Target: DUF1885 domain-containing protein from Geobacillus

Target sequence: MNTCLKLPAGKTVTIEEVKQLLERYRTALGKTGEQLGWAYGQAAFPYAVGEHEAALYLQGDGRLYKGIVISVRTTEEATFIDVALPPGATHGDKGKANEFSKWLGKALGGELHLFSGRTMVFGSA

Starting minibinder sequence: MTAIELTRLIIKHLTKAFALINKLVQREGLDKDREADAVNKSIVTGMFNSVQLWQRLEAEARQ

Co-folded model of the target and the binder:
């Protein structure tokens, strides 16, 4: 079960650009946590980010957060970002996958199909 | 081919399979199909387990 962001017509993204967008999320929330003087920033991005063979692996501590996989696929019609949960993923993972998917949609535009079956449309930035 | 190299290759092929199952689901309208969901879950399981295996083999090689 995945979320899927369909990018606007003609828009592409690389897995490295997706990685950089997630690092911006981490940095933005890290600054907020420093301003508030507490561990909010760690709870907001509770994963170590790795890249293996053109997919991103967000690996959690195994307790509240297990992990998330993110990859990019390009078809003749559009570029898509797929966000998937591994077996044993927690409710925390699902929540973070939703947050990251919305962050990517805000940054790149397009149509986001959520786990619920709902669709969100983002304007191009 | 080393164990690390074989594991990387497994991850590479699983990443391609992941793209293909997602393409298939989208193109054929299989969003609620039980068997397509099972294939997706199997591929993602393999991806995560293979990365964990790769990480362990890398760590052992550094010792």
């Amino acid at each position: 079960m995945n979320t899927c962001l369909k990018l606007p017509a003609g828009k592409t993204v690389t897995i490295e650009e997706v990685k950089q967008l997630l690092e911006r999320y981490r940095t933005a929330l890290g600054k907020t946590g420093e301003q508030l003087g507490w561990a909010y920033g760690q709870a907001a991005f509770p994963y170590a980010v790795g890249e293996h063979e053109a997919a991103l692996y967000l690996q959690g501590d195994g307790r509240l957060y297990k992990g998330i996989v993110i990859s990019v696929r390009t078809t003749e019609e559009a570029t898509f970002i797929d966000v998937a949960l591994p077996p044993g993923a927690t409710h925390g993972d699902k929540g973070k996958a939703n947050e990251f998917s919305k962050w990517l949609g805000k940054a790149l535009g397009g149509e986001l199909h959520l786990f619920s079956g709902r669709t969100m449309v983002f304007g191009s930035a | 081919m080393t164990a690390i190299e074989l594991t990387r290759l497994i991850i590479k092929h699983l990443t391609k399979a992941f793209a293909l199952i997602n393409k298939l689901v989208q193109r054929e309208g299989l969003d609620k199909d039980r068997e397509a969901d099972a294939v997706n879950k199997s591929i993602v399981t393999g991806m995560f387990n293979s990365v964990q295996l790769w990480q362990r083999l890398e760590a052992e090689a550094r010792q």

All structures and binding effects described here were computed rather than measured and, however plausible, remain predictions.

## Mutant 1: p.Lys23Glu

The substitution p.Lys23Glu, in helix 1 of the binder, strengthened predicted binding over the starting sequence, and this mutant became the working design. Lys23 had only grazed target Arg73, whereas Glu23 rested against target Thr75. Replacing a positive charge with a negative one near an arginine probably made the local electrostatics more favorable, although no salt bridge appeared.

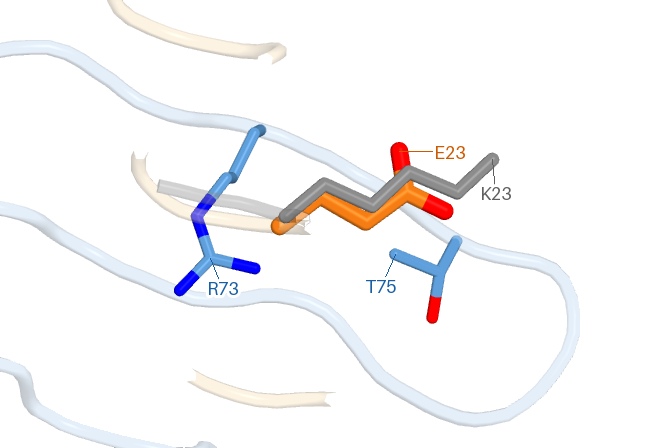
Binder p.Lys23Glu, with the old side chain in gray, the new one in orange, and target Arg73 and Thr75 in blue. Dashes in these pictures mark polar contacts in a single prediction; only those that persist from model to model count as bonds in the text.

## Mutant 2: p.Asn22Trp

With p.Asn22Trp in helix 1, predicted binding was far weaker, and Asn22 was retained. The asparagine had hydrogen-bonded to target Asn2 and Asp82 while fitting against Arg73 and Asp82. The mutant could not be placed reliably on the target, so its contacts were unknown. A bulky indole may have been too large for this polar site.

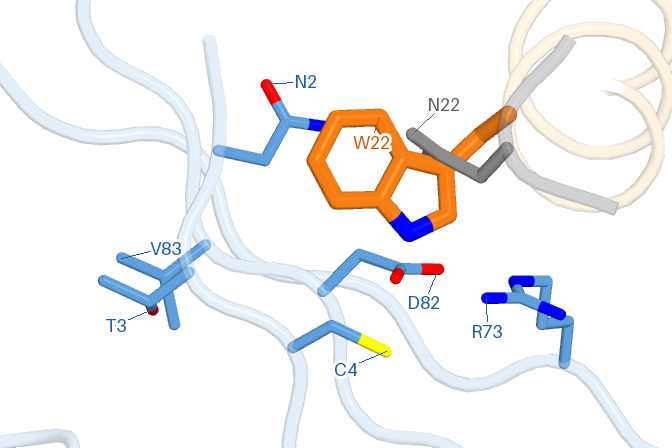
Binder p.Asn22Trp laid onto the earlier design's pose, near target Asn2, Arg73 and Asp82.

## Mutant 3: p.Asp31Leu

The loop substitution p.Asp31Leu underperformed the working design in silico and was dropped. Asp31 had made no consistent contact with the target, and Leu31 only brushed target Met1. The leucine presumably gained too little burial to justify a hydrophobic group in the loop, though the contacts alone did not explain the loss.

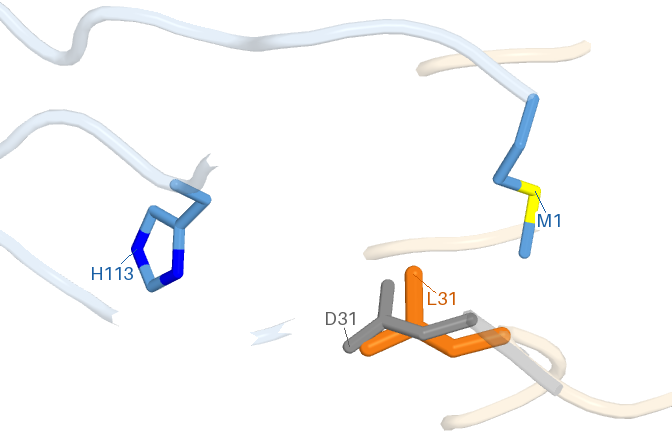
Binder p.Asp31Leu with target Met1 and His113.

## Mutant 4: p.Gln55Leu

Predicted binding became much weaker with p.Gln55Leu in helix 2, leaving the working design unchanged. Gln55 had formed a hydrogen bond with target Gln59, which a leucine side chain cannot do. No dependable binding mode emerged for the mutant, so the missing bond could not be separated from other possible causes, such as a poor fit of the branched side chain.

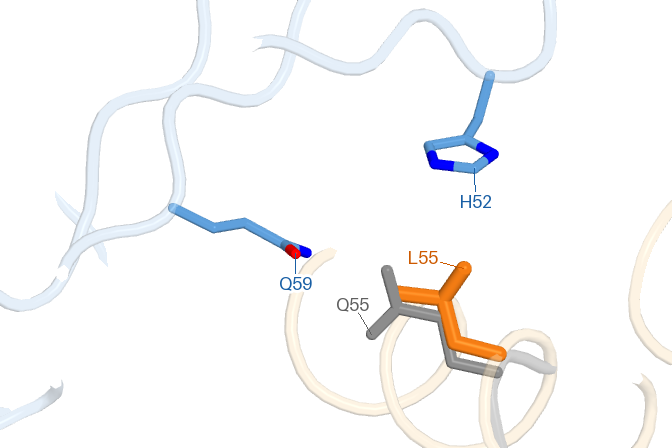
Binder p.Gln55Leu superimposed on the earlier design's pose, with target His52 and Gln59.

## Mutant 5: p.Gln26Glu

The helix 1 substitution p.Gln26Glu left predicted binding essentially unchanged and was not adopted. Both side chains lay against target Phe80, but the glutamate also brought a negative charge close to target Glu77. The shared contact with the aromatic ring may have mattered more than this potential repulsion.

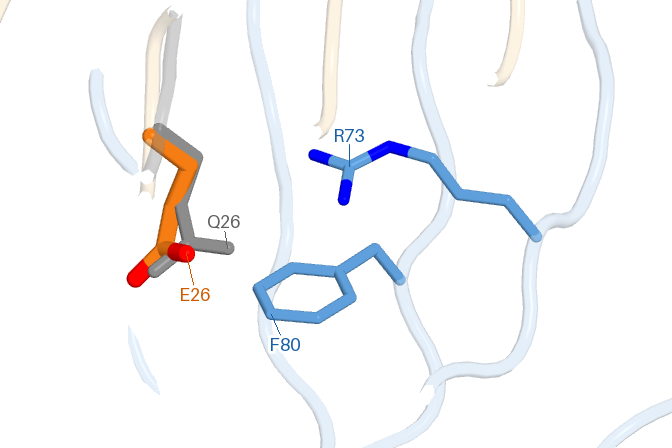
Binder p.Gln26Glu with target Arg73 and Phe80.

## Mutant 6: p.Asp37Asn

In helix 2, p.Asp37Asn outperformed the working design in silico and was carried forward. Asp37 had made marginal contact with target Met1, and Asn37 had no persistent partner on the target. The contacts therefore did not account for the gain. Removing a charge at the edge of the interface, with little change in size, might have lowered the cost of displacing water.

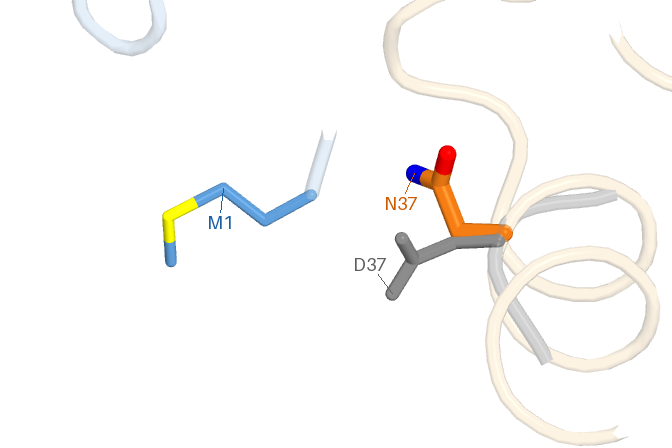
Binder p.Asp37Asn with target Met1.

## Mutant 7: p.Phe48Trp

Predicted binding was stronger with p.Phe48Trp in helix 2, and the substitution joined the working design. Phe48 had sat against target Tyr57, Gly67, Ile68, Val69 and Pro86. Trp48 kept all of these except Ile68 and also reached Gln59, Lys66 and Pro87. The larger ring system probably covered this partly hydrophobic patch more fully, with target Gly67, which lacks a side chain, leaving room for it.

Elsewhere, binder Asn22 regained a hydrogen bond to target Asp82, while binder Thr15 lost one to the backbone of target Glu53.

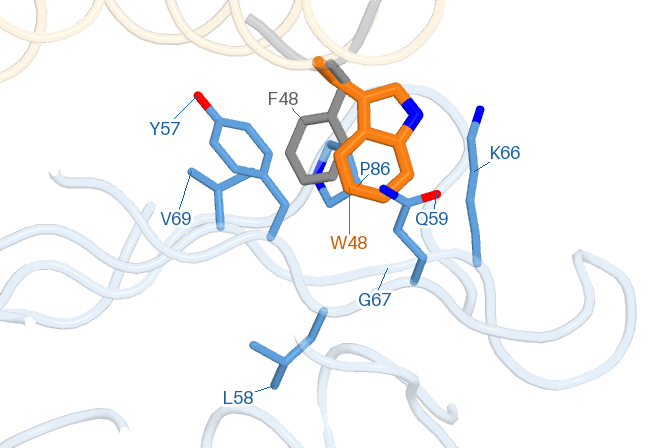
Binder p.Phe48Trp among target Tyr57, Gln59, Lys66, Gly67, Val69 and Pro86.

## Mutant 8: p.Gln26Arg

The p.Gln26Arg mutant performed on a par with the working design in silico, and Gln26 stayed. In the current model, the glutamine hydrogen-bonded to target Arg73 and leaned on Phe80. Arg26 preserved the Phe80 contact and formed a salt bridge with target Glu77, but it also approached the positive charges of target Lys6 and Arg73. Binder Glu23 meanwhile paired with target Arg73 and came near the like-charged Glu77. The new attractions and repulsions plausibly cancelled.

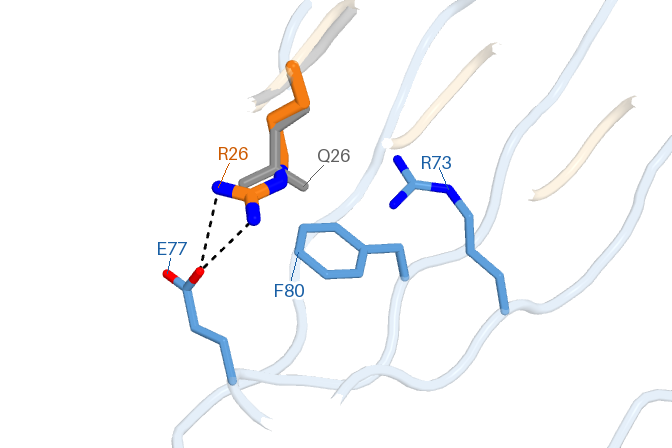
Binder p.Gln26Arg with target Arg73, Glu77 and Phe80.

## Mutant 9: p.Asp31Arg

Introducing p.Asp31Arg into the loop made predicted binding far weaker, and the mutant was set aside. Asp31 had no stable target contact to lose, and the mutant's position on the target was too uncertain to interpret. The contacts thus offered no explanation.

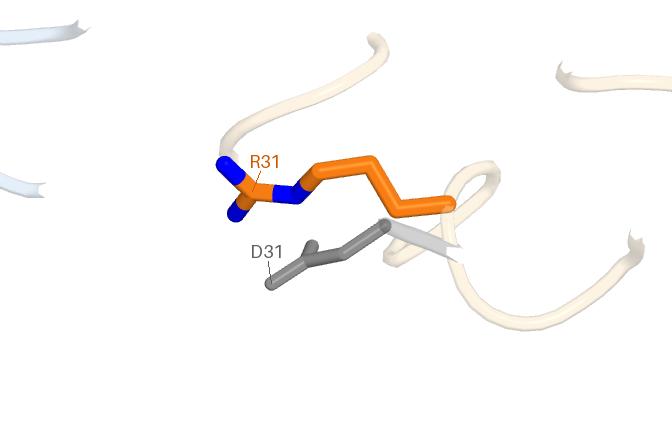
Binder p.Asp31Arg laid onto the earlier design's pose, with no target residue close enough to be drawn.

## Mutant 10: p.Gln26Met

No appreciable change in predicted binding followed p.Gln26Met, so the working design stood. Met26 gave up the glutamine's hydrogen bond to target Arg73 but still lay against Phe80. Glutamine, glutamate, arginine and methionine had now all made this aromatic contact with similar results. This suggested that a side chain long enough to reach the ring sufficed, whatever its terminal group.

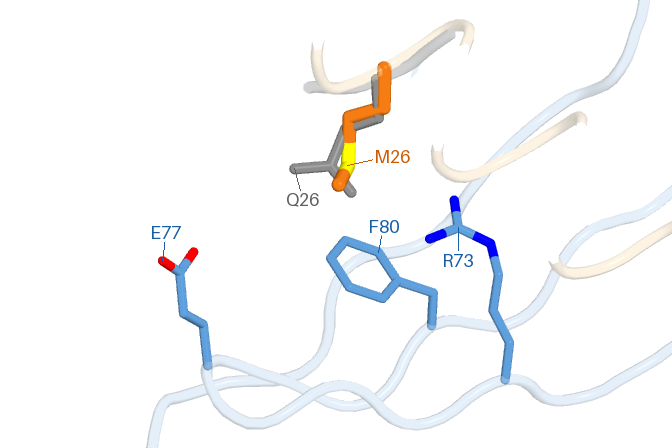
Binder p.Gln26Met with target Arg73, Glu77 and Phe80.

## Mutant 11: p.Arg8Lys, p.Asn22Lys and p.Trp54His

Together, p.Arg8Lys and p.Asn22Lys in helix 1 and p.Trp54His in helix 2 roughly matched the working design in silico, and none was kept. Lys8 stayed against target Glu53 without the salt bridge that Arg8 had made. Lys22 retained the hydrogen bond to target Asn2 and the packing against Arg73 and Asp82, but lost the bond to Asp82 and placed a positive charge beside Arg73. His54 only skimmed target His52, on which Trp54 had rested.

Elsewhere, binder Gln52 and Gln55 gained hydrogen bonds to target Gln59 and His52, respectively, and binder Phe18 lost contact with target Ser71 and Ala84. Gains may have offset losses, but the individual effects could not be resolved.

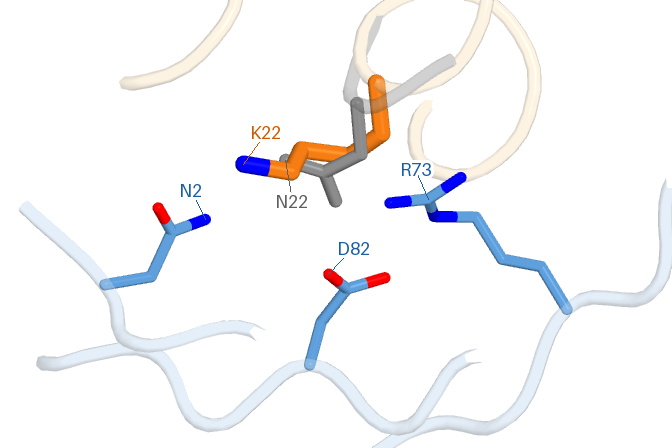
Binder p.Asn22Lys with target Asn2, Arg73 and Asp82.

## Mutant 12: p.Gln55Met

Predicted binding held about level with p.Gln55Met, which was not carried forward. Met55 made only glancing contact with target Gln59 in place of the glutamine's hydrogen bond, while binder Gln52 formed a new bond to that residue. The bond from position 55 therefore appeared dispensable, and its loss alone was unlikely to explain the leucine result. Flexible, unbranched methionine may have fitted more easily, or Gln52 may have compensated in this mutant.

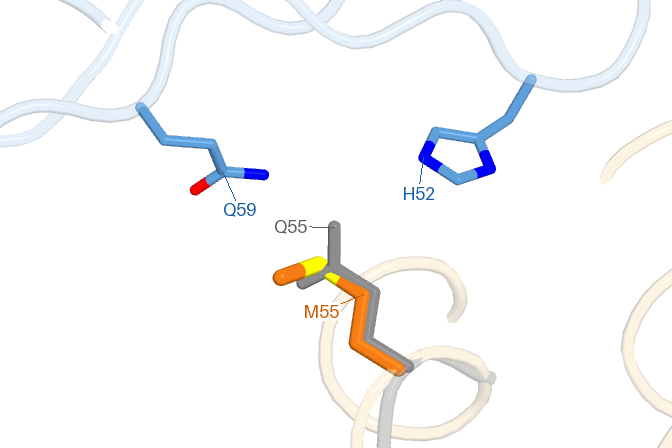
Binder p.Gln55Met with target His52 and Gln59.

## Mutant 13: p.Val44Glu

The helix 2 mutant p.Val44Glu underperformed by a wide margin in silico, and Val44 was retained. The valine had nestled against target Ala84, whereas the glutamate mutant yielded no trustworthy bound arrangement. A longer, charged side chain was probably costly to bury against this small nonpolar surface.

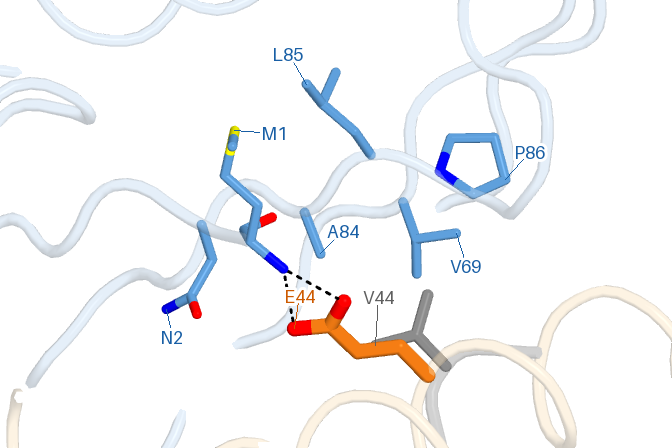
Binder p.Val44Glu with target Val69, Ala84, Leu85 and Pro86.

## Mutant 14: p.His13Glu, p.Asp31Arg and p.Trp54Leu

The combination of p.His13Glu in helix 1, p.Asp31Arg in the loop and p.Trp54Leu in helix 2 gave stronger predicted binding, and all three entered the working design. Neither histidine nor glutamate at position 13 engaged the target consistently. Unlike Asp31, Arg31 hydrogen-bonded to the backbone of target Asn2 and Leu114, a role suited to its long reach and multiple donor groups. Leu54 kept only a trace of the contact that Trp54 had made with target His52. Binder Arg8 also lost its packing and salt bridge with target Glu53, and binder Asn22 its hydrogen bond to target Asp82.

The new backbone bonds were a possible source of the gain, but p.Asp31Arg alone had greatly weakened predicted binding. Its effect apparently depended on one or both accompanying substitutions, so the improvement could be assigned only to the set.

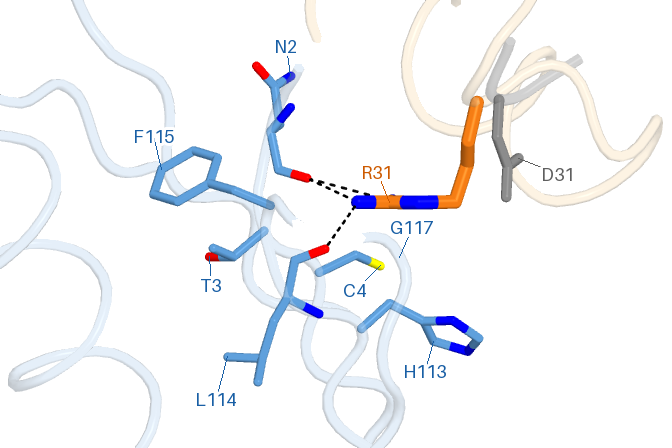
Binder p.Asp31Arg with target Asn2, Thr3, His113, Leu114 and Phe115.

## Mutant 15: p.Met47Ile

With p.Met47Ile in helix 2, the binder heavily underperformed the working design in silico, and Met47 remained. Both residues contacted target Tyr57, but in the mutant the neighboring binder Trp48 no longer did. Isoleucine branches close to the backbone and may have disturbed the packing around this tyrosine. New contacts elsewhere did not compensate: binder Asn22 hydrogen-bonded to target Asp82, and binder Glu23 and Leu54 settled against target Thr75 and His52, respectively.

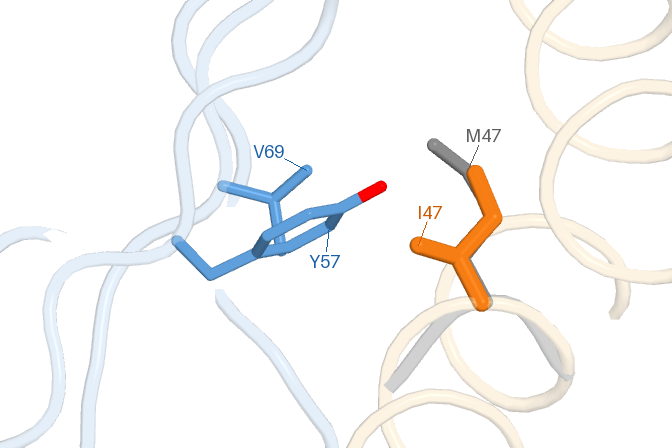
Binder p.Met47Ile with target Tyr57 and Val69.

## Mutant 16: p.Ile11Arg

The helix 1 substitution p.Ile11Arg produced much weaker predicted binding and was rejected. Ile11 had lain against target His52 and Glu53. Arg11 kept these contacts and added a salt bridge to Glu53, a hydrogen bond to the His52 backbone, and both packing and a hydrogen bond with target Tyr57. Binder Arg8 and Thr15 also renewed their contacts with target Glu53.

These added interactions did not explain the decline. One possibility was that burying a charged group cost more than the new bonds returned, at a site that compact, hydrophobic isoleucine had filled well.

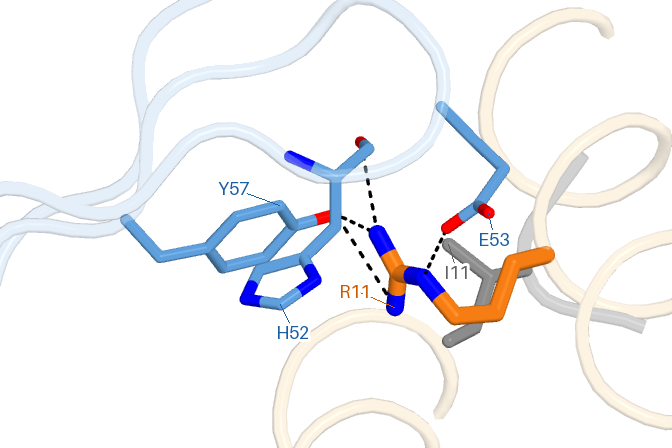
Binder p.Ile11Arg with target His52, Glu53 and Tyr57.

## Final design and target preferences

Mutant 14 was the best design overall and far outperformed the starting sequence in silico, with a confidently modelled interface. It carried p.His13Glu, p.Lys23Glu, p.Asp31Arg, p.Asp37Asn, p.Phe48Trp and p.Trp54Leu.

Final sequence: MTAIELTRLIIKELTKAFALINELVQREGLRKDREANAVNKSIVTGMWNSVQLLQRLEAEARQ

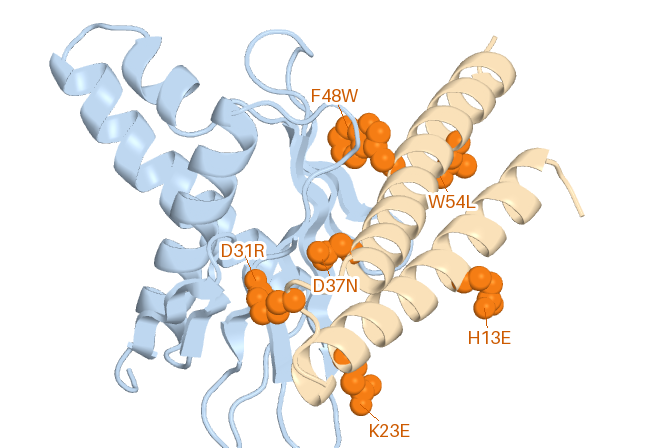
The final complex, with the target in pale blue, the binder in pale orange, and side chains that differ from the start as orange spheres.

The predictions favored a largely hydrophobic binder face laid across the target's strands and adjoining loops. On helix 2, this meant a large aromatic at position 48, with tryptophan preferred to phenylalanine over target Tyr57, Gly67, Val69 and Pro86. It also meant flexible Met47 against target Tyr57 and small, nonpolar Val44 against target Ala84. On helix 1, hydrophobic Ile11 suited target His52 and Glu53. Binder Phe18 and Val51 extended this face, and Lys12, Ala19, Asn40 and Thr45 added contacts, but none of these was varied.

Around that core, the predictions favored a polar residue at binder position 22 that could hydrogen-bond to target Asn2, glutamate over lysine at 23 near target Arg73, and neutral asparagine over aspartate at 37. Binder Arg31 bonded to the target backbone, but was favored only when introduced with Glu13 and Leu54. Position 26 accepted varied long side chains against target Phe80, and position 55 accepted glutamine or methionine.

The changes to avoid, according to the predictions, were arginine at 11, glutamate at 44, tryptophan at 22, isoleucine at 47, leucine at 31 or 55, and arginine at 31 on its own. Extra hydrogen bonds and salt bridges did not by themselves signal stronger predicted binding, particularly when they came from placing a charge within the hydrophobic face.